User: How does this starting antibody Fv sit on its target, primosomal protein N' (replication factor Y) from Enterobacterales?

Target: MDAYCPDCQQPMVWRASDRQQGTQHSGNDQYYCEACQRDFLRLALCPECEPPLQVLRACGAENYLCTNGHGLISRSRVVVRYQPQ

Starting design: VH: EVQLVESGGGLEQPGGSLRLSCAGSGFTFSESALTWVRQAPGKGLEWVSSIGRSEDSTYYADSVKGRFTISRDNSKNTLYLQMNSLRAEDTAVYYCAKISYGVYTPKNNGDQDVWGQGTTVTVSS VL: DIVMTQSPLSLPVTPGEPASISCRSSQSLLYSTGVNFIDWYLQKSGQSPQLLIYLGSYRFSGVPDRFSGSGSGTDFTLKISRVEAEDVGFYYCMQVLQVSVTFGQGTKLEIK

Backbone model:
């Protein structure tokens, strides 16, 4: 899953704040741009209606659900936005 | 400049019809969900209807369901609200809005929140 | 639908003093990464609403830093650290978690 900085277009490294605490994983993971020295929150939005997708985790898999009637959304169809931290 | 401009408001009698238009510019219209919000005189904001990126993804407030139809024409960058069976309580300023989800605007304001200036609909005998 | 309850409905303030507006949602607006899907708007007389705060706490471009948003889950607050005359108008919270967006009743901020 490639992530590019919205400001400088350089690749970003995944840096989830939850992984060291062993808490639930979300589709809105935090990414770090080394060039900009800035963190970004990735938001996973519905390609059909735009509101955020619910992230469902089971058996090592991560699925995206649109609760506005579009069901499960494949990872390749997820609309991604990066919110600077 | 990202803009939304409403038109088509006017005076109508109960039971009548109006079609509102909202022209969008400065952003990729086809990739945006769009929303109608109204405000009755002296009252707060009320959601009316939304349409997703897909034309088939339409949503209505209970107060307008069955009477209003939202649609979009991406080739004309235009959002529509067909209002049938109008009632006095439909009297309001109608805004179209592009609501942003997680603002990302590195150079251009394509994902920014924007509201039109509104168009007035008056329903009275 | 998610009900947004806003207080106070009327807020007279002396210029230079702080102001605080509360908003409560009938359901949690907290997303899995810690953001809350709530926005704050200002509507000045005769104008359309303009965005102040999005995702609970982020200031929109061009909004002065005297505006701040806080809270989580179901309880949210908009604060103005020092009210200026240009801040007069109606303030609304709006949930954006669902496509059927809903608004608080509005708070009229005015200079006393």
């Amino acid at each position: 899953m490639d992530a590019y900085c919205p400001d400088c277009q350089q690749p970003m490294v995944w840096r989830a704040s939850d992984r060291q605490q062993g808490t639930q994983h979300s589709g809105n993971d935090q990414y770090y741009c080394e060039a900009c020295q800035r963190d970004f929150l990735r938001l996973a939005l519905c390609p059909e209606c735009e509101p955020p997708l619910q992230v469902l985790r089971a058996c090592g898999a991560e699925n995206y659900l649109c609760t506005n009637g579009h069901g499960l959304i494949s990872r390749s169809r997820v609309v991604v936005r990066y919110q600077p931290q | 400049e990202v803009q939304l401009v409403e038109s088509g408001g006017g005076l109508e009698q109960p039971g009548g019809s109006l079609r509102l238009s909202c022209a969008g510019s400065g952003f990729t219209f086809s990739e945006s969900a769009l929303t109608w919000v109204r405000q009755a005189p002296g009252k707060g904001l009320e959601w009316v209807s939304s349409i997703g990126r897909s034309e088939d993804s339409t949503y209505y407030a209970d107060s307008v369901k069955g009477r209003f139809t939202i649609s979009r024409d991406n080739s004309k960058n235009t959002l529509y609200l067909q209002m049938n069976s109008l009632r006095a309580e439909d009297t309001a300023v109608y805004y179209c809005a592009k609501i942003s989800y997680g603002v990302y605007t590195p150079k251009n304001n394509g994902d920014q929140d924007v509201w039109g200036q509104g168009t007035t609909v008056t329903v009275s005998s | 639908d998610i009900v947004m309850t806003q207080s106070p409905l009327s807020l007279p303030v002396t210029p230079g003093e702080p102001a605080s507006i509360s908003c409560r949602s009938s359901q949690s607006l907290l997303y899995s990464t810690g953001v809350n899907f709530i926005d704050w708007y200002l509507q000045k007389s005769g104008q359309s609403p303009q965005l102040l705060i999005y995702l609970g706490s982020y200031r929109f471009s061009g909004v002065p830093d005297r505006f701040s948003g806080s809270g989580s889950g179901t309880d949210f607050t908009l604060k103005i650290s020092r009210v200026e005359a240009e801040d007069v108008g109606f303030y609304y919270c709006m949930q954006v978690l669902q496509v059927s967006v809903t608004f608080g009743q509005g708070t009229k901020l005015e200079i006393k």

Reply: Nothing here is measured; all structures and effects on binding are computed. Numbering is sequential along each chain, and residues given without a chain belong to the target.

Heavy-chain Y101 and light-chain Y31, F37 and V99 gather around the target's E50–L53 loop. Heavy-chain R53 forms a salt bridge with E50, while light-chain Y54, L55 and Y58 lie against Q83.

User: Tell me what light-chain F37I does to affinity for the target.

Reply: It lowers predicted affinity. The phenylalanine rests on P52, and with isoleucine no reliable pose emerges. A flat ring probably covers the proline better than a branched side chain.

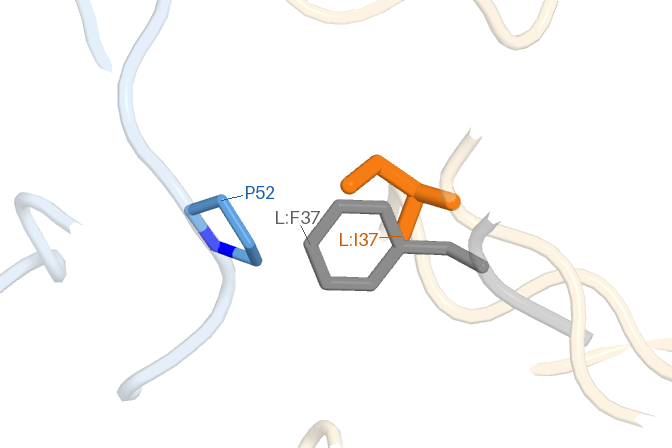
Light-chain F37I beside P52, with the old side chain gray, the new one orange and target residues blue. These views use one predicted model apiece and draw its polar contacts as dashes; the text goes by what most predictions agree on, which may be fewer bonds.

User: In which direction does light-chain Y31A push binding?

Reply: Sharply downward, as modelled. The tyrosine contacts P52 and L53 and hydrogen-bonds to the L53 backbone. Alanine has neither ring nor hydroxyl, and the pose becomes uncertain.

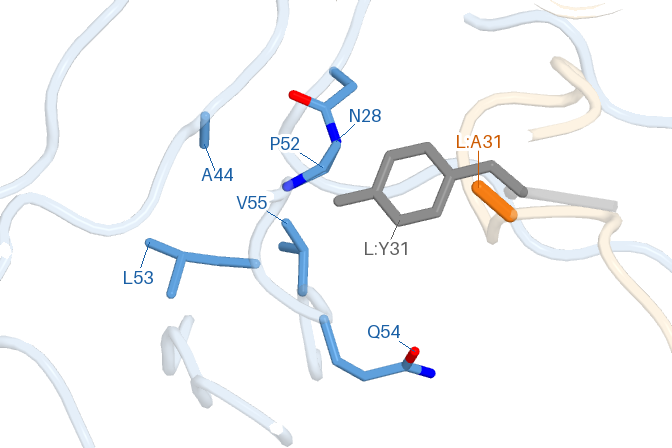
Light-chain Y31A with A44, P52 and L53.

User: Would light-chain Y54P be a gain or a loss?

Reply: Neither, by prediction. This framework tyrosine packs against and hydrogen-bonds to Q83, which proline only grazes. New contacts elsewhere, with L43 and P84, may compensate. The starting design remains the running best.

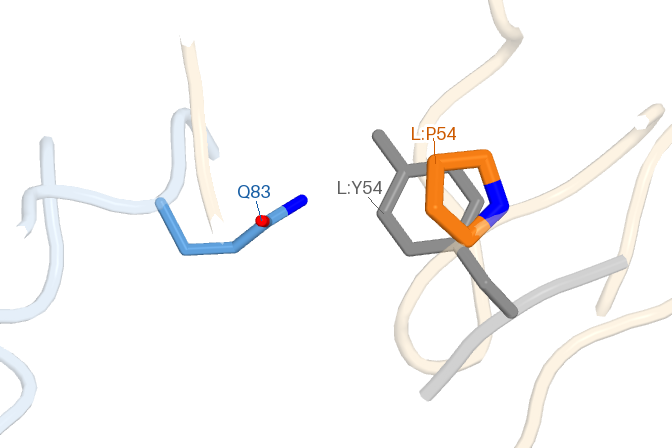
Light-chain Y54P with Q83.

User: Is heavy-chain A33K neutral as far as binding goes?

Reply: Yes, it is predicted to be about neutral, and it is not kept. Lysine retains alanine's contact with E50 and adds C49, but loses the backbone hydrogen bond to E50 and forms no salt bridge.

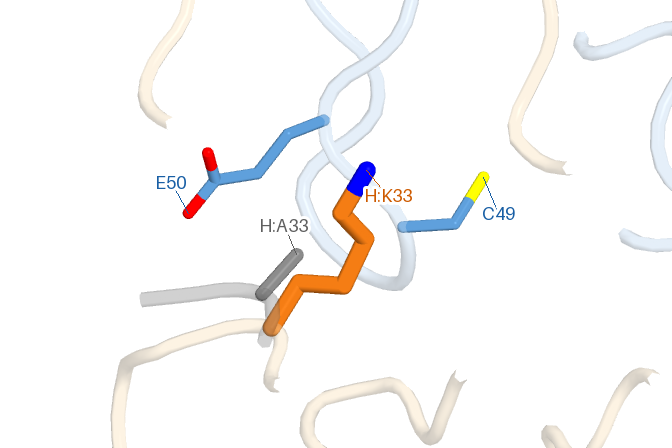
Heavy-chain A33K with C49 and E50.

User: What does heavy-chain E55G + light-chain S32G + light-chain Y58N do to affinity?

Reply: It raises predicted affinity, giving a new running best. Light-chain N58 hydrogen-bonds to Q83, replacing the tyrosine's contacts with Q83 and Q85, while light-chain Y54 lets go of Q83. Both glycines hardly touch the target, but heavy-chain R53 and S54 gain contacts with E48. Removing a negative charge near E48 may help, though no substitution can be credited alone.

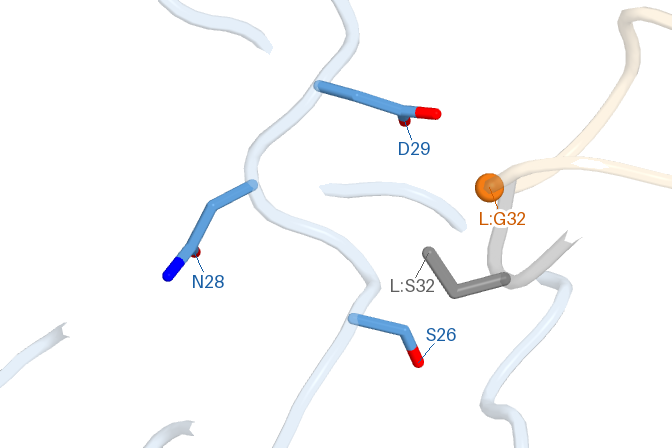
Light-chain S32G with S26, N28 and D29.

User: Which way does heavy-chain N109P push binding?

Reply: Downward in the prediction, so it is set aside. Neither residue steadily contacts the target. Light-chain T33 loses a backbone hydrogen bond to D29 and light-chain V35 leaves Q83, suggesting an indirect effect.

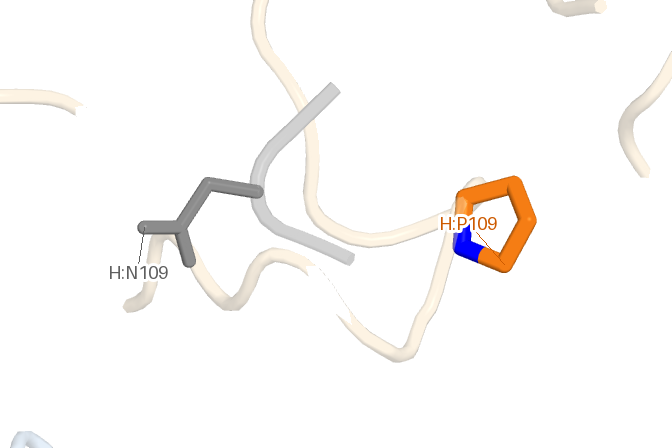
Heavy-chain N109P, with the old binder laid onto the new pose and no target residue close enough to draw.

User: Would light-chain L55M be a gain or a loss?

Reply: A predicted loss. Methionine lies against Q83 just as leucine does. The cost may arise elsewhere: light-chain Y31 picks up S26 but loses L43 and its hydrogen bond to the A44 backbone.

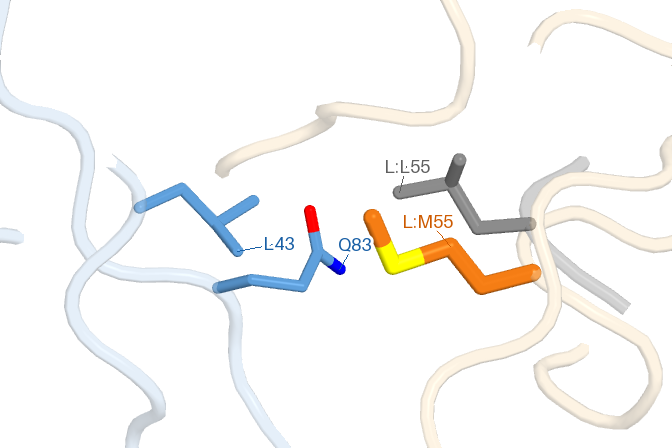
Light-chain L55M with L43 and Q83.

User: Is heavy-chain G52E a neutral change?

Reply: No, it is predicted to be very detrimental. The glycine just brushes E48, and the variant has no dependable pose. Glutamate probably crowds this spot and repels E48.

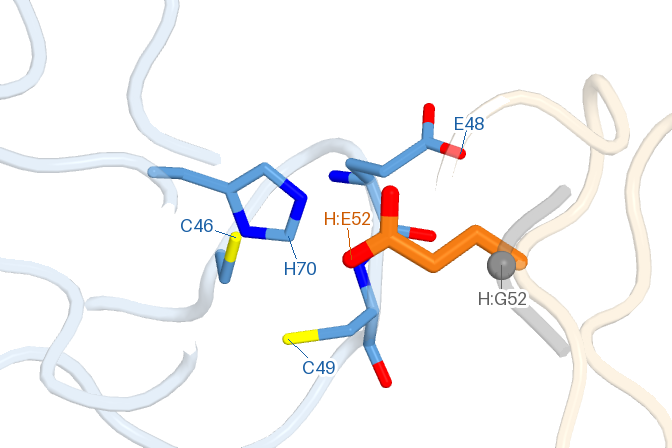
Heavy-chain G52E laid onto the earlier pose, with E48, C49 and H70.

User: Tell me what heavy-chain A33R + heavy-chain S57N + light-chain Y31F does to affinity.

Reply: It greatly lowers predicted affinity, leaving the pose unresolved. Beforehand, the alanine contacts C49 and E50, the serine hydrogen-bonds to H70, and the tyrosine bonds to the A44 and L53 backbones. Losing the tyrosine hydroxyl is a plausible cause, but so is arginine's bulk.

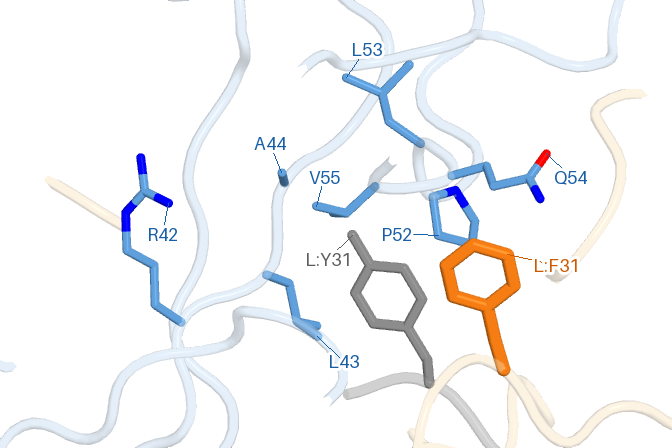
Light-chain Y31F with L43, A44, P52 and L53.

User: In which direction does light-chain V99P push binding?

Reply: Downward, as computed. Proline keeps valine's contact with N68 and adds C49 and P51. However, heavy-chain R53 loses its packing against E48 and sits near the like-charged R81, which may outweigh those additions.

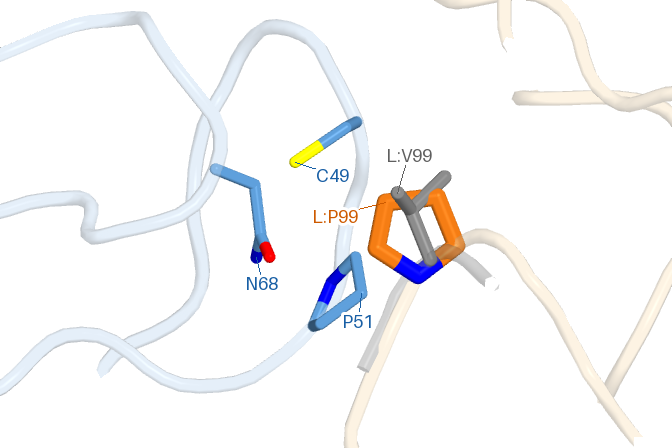
Light-chain V99P with C49, P51 and N68.

User: Would light-chain F37W be a gain or a loss?

Reply: A loss is expected. Tryptophan keeps L43 and P52 and also reaches L45, but light-chain Y31 trades its L43 and A44 contacts for Q54. The larger ring may displace that tyrosine.

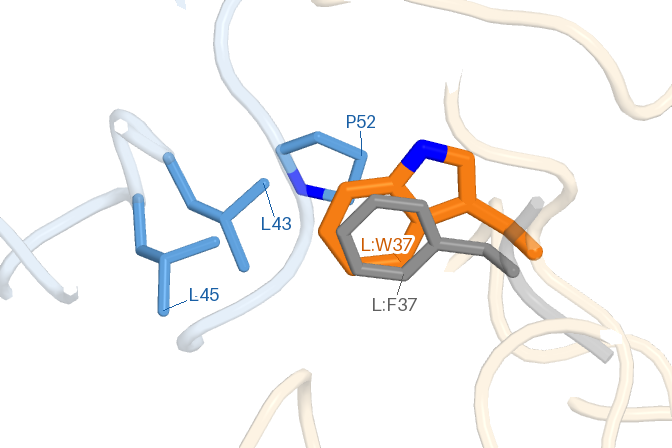
Light-chain F37W with L43, L45 and P52.

User: Is light-chain Y31M neutral for binding?

Reply: No, it is strongly detrimental in the prediction, with no trustworthy pose. Methionine is hydrophobic, but it cannot reproduce tyrosine's hydroxyl bonds to the target backbone and probably fits L43, P52 and L53 less well.

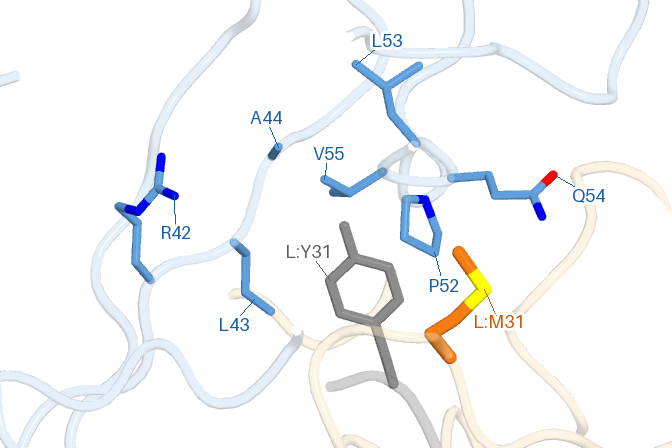
Light-chain Y31M with L43, A44, P52 and L53.

User: What does heavy-chain R53P + light-chain L55I + light-chain V99Q do to affinity?

Reply: Predicted affinity falls steeply, and the antibody cannot be placed reliably. The arginine grips P47 and E48, partly through its own backbone, while the leucine contacts Q83 and the valine N68. Proline lacks a backbone NH and could disrupt that grip, but the three effects cannot be separated.

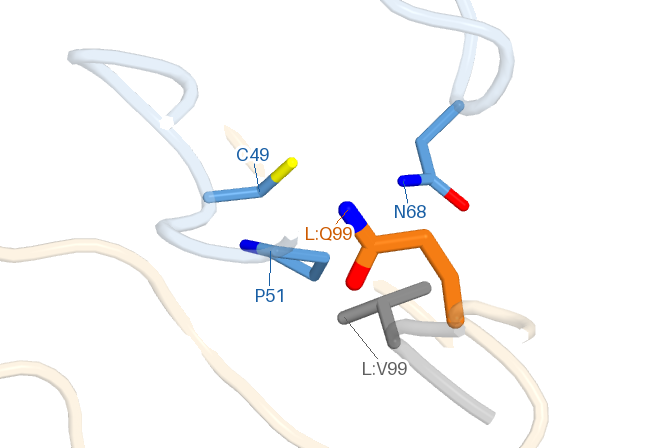
Light-chain V99Q laid onto the earlier pose, with C49, P51 and N68.

User: Which way does heavy-chain Y101R push binding?

Reply: Strongly upward, as modelled, and this design becomes the running best. Arginine lies against E50 and P51 as tyrosine does, while light-chain Y31 loses its bond to A44. A positive charge may suit the acidic stretch around E48 and E50, but no new salt bridge appears, so the contacts do not explain the gain.

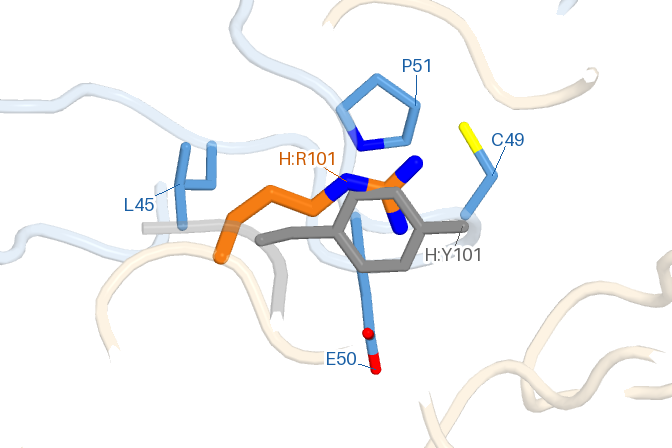
Heavy-chain Y101R with L45, C49, E50 and P51.

User: Would heavy-chain K107R + heavy-chain D111E + light-chain F60A be a gain or a loss?

Reply: A large predicted loss. In this comparison, none of these positions holds a steady target contact before or after, so the contacts offer no explanation.

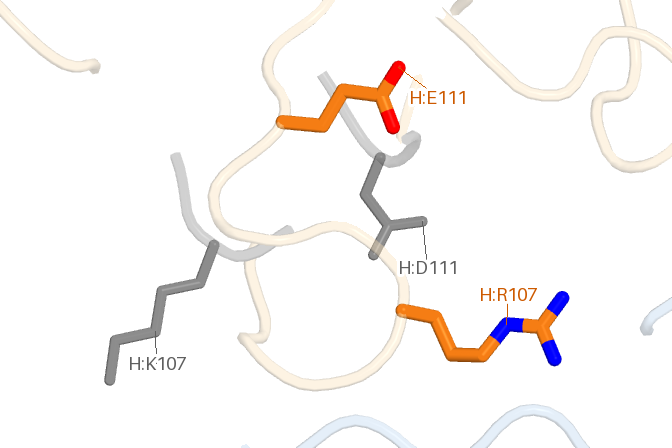
Heavy-chain K107R + D111E, with the old binder laid onto the new pose and no target residue close enough to draw.

User: Is light-chain L97P a neutral change?

Reply: No, computed binding is far worse. The leucine rests against P52, and proline leaves the pose in doubt, perhaps by removing that contact or bending the antibody loop.

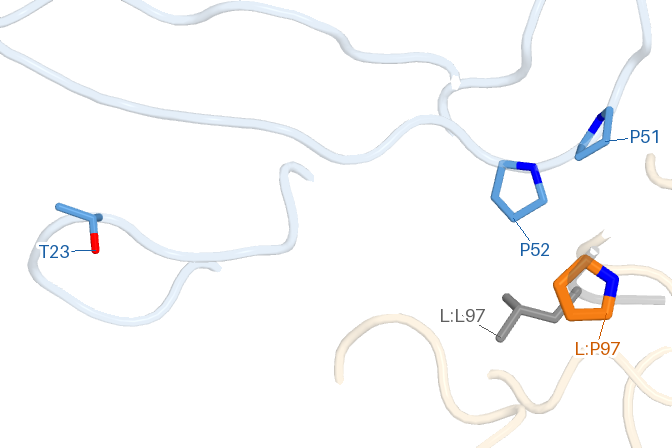
Light-chain L97P with T23, P51 and P52.

User: Tell me what heavy-chain N109P does to affinity in the current running best.

Reply: It raises predicted affinity and is kept. The position still has no steady target contact, but light-chain Y31 regains its hydrogen bond to the A44 backbone. The same substitution is unfavorable without heavy-chain Y101R, so proline may support a loop shape that helps only alongside that arginine.

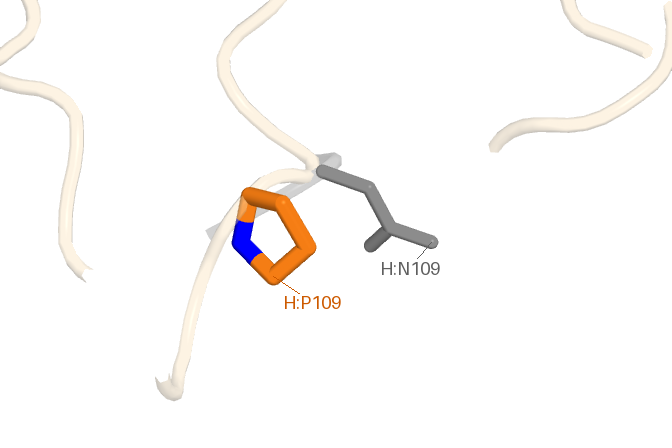
Heavy-chain N109P, with no target residue close enough to draw.

User: Which design is best overall?

Reply: The one carrying heavy-chain E55G + Y101R + N109P and light-chain S32G + Y58N. It is predicted to bind far better than the start, and its interface is modelled with confidence.

Final design: VH: EVQLVESGGGLEQPGGSLRLSCAGSGFTFSESALTWVRQAPGKGLEWVSSIGRSGDSTYYADSVKGRFTISRDNSKNTLYLQMNSLRAEDTAVYYCAKISRGVYTPKNPGDQDVWGQGTTVTVSS VL: DIVMTQSPLSLPVTPGEPASISCRSSQSLLYGTGVNFIDWYLQKSGQSPQLLIYLGSNRFSGVPDRFSGSGSGTDFTLKISRVEAEDVGFYYCMQVLQVSVTFGQGTKLEIK

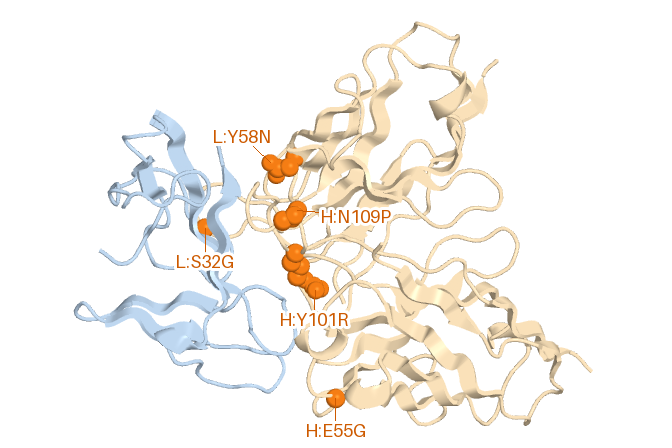
The whole final complex, target pale blue and binder pale orange, with side chains that differ from the start as orange spheres.

User: What does this target want from a binder?

Reply: The predictions favor a closely fitted hydrophobic surface over L43 and P52. That means tyrosine at light-chain 31, whose hydroxyl also reaches the target backbone, phenylalanine rather than isoleucine or tryptophan at light-chain 37, and leucine at light-chain 97.

Around acidic E48 and E50, they favor arginine at heavy-chain 101, glycine at heavy-chain 52, and hydrogen bonds from heavy-chain R53 and S54. Near Q83, light-chain tyrosines 54 and 58 appear replaceable, though leucine is preferred to methionine at light-chain 55.

They argue against glutamate at heavy-chain 52, replacing light-chain Y31, and proline at light-chain 97 or 99. Extra contacts at one position can come at the expense of others, and proline at heavy-chain 109 is favored only with heavy-chain R101 in place.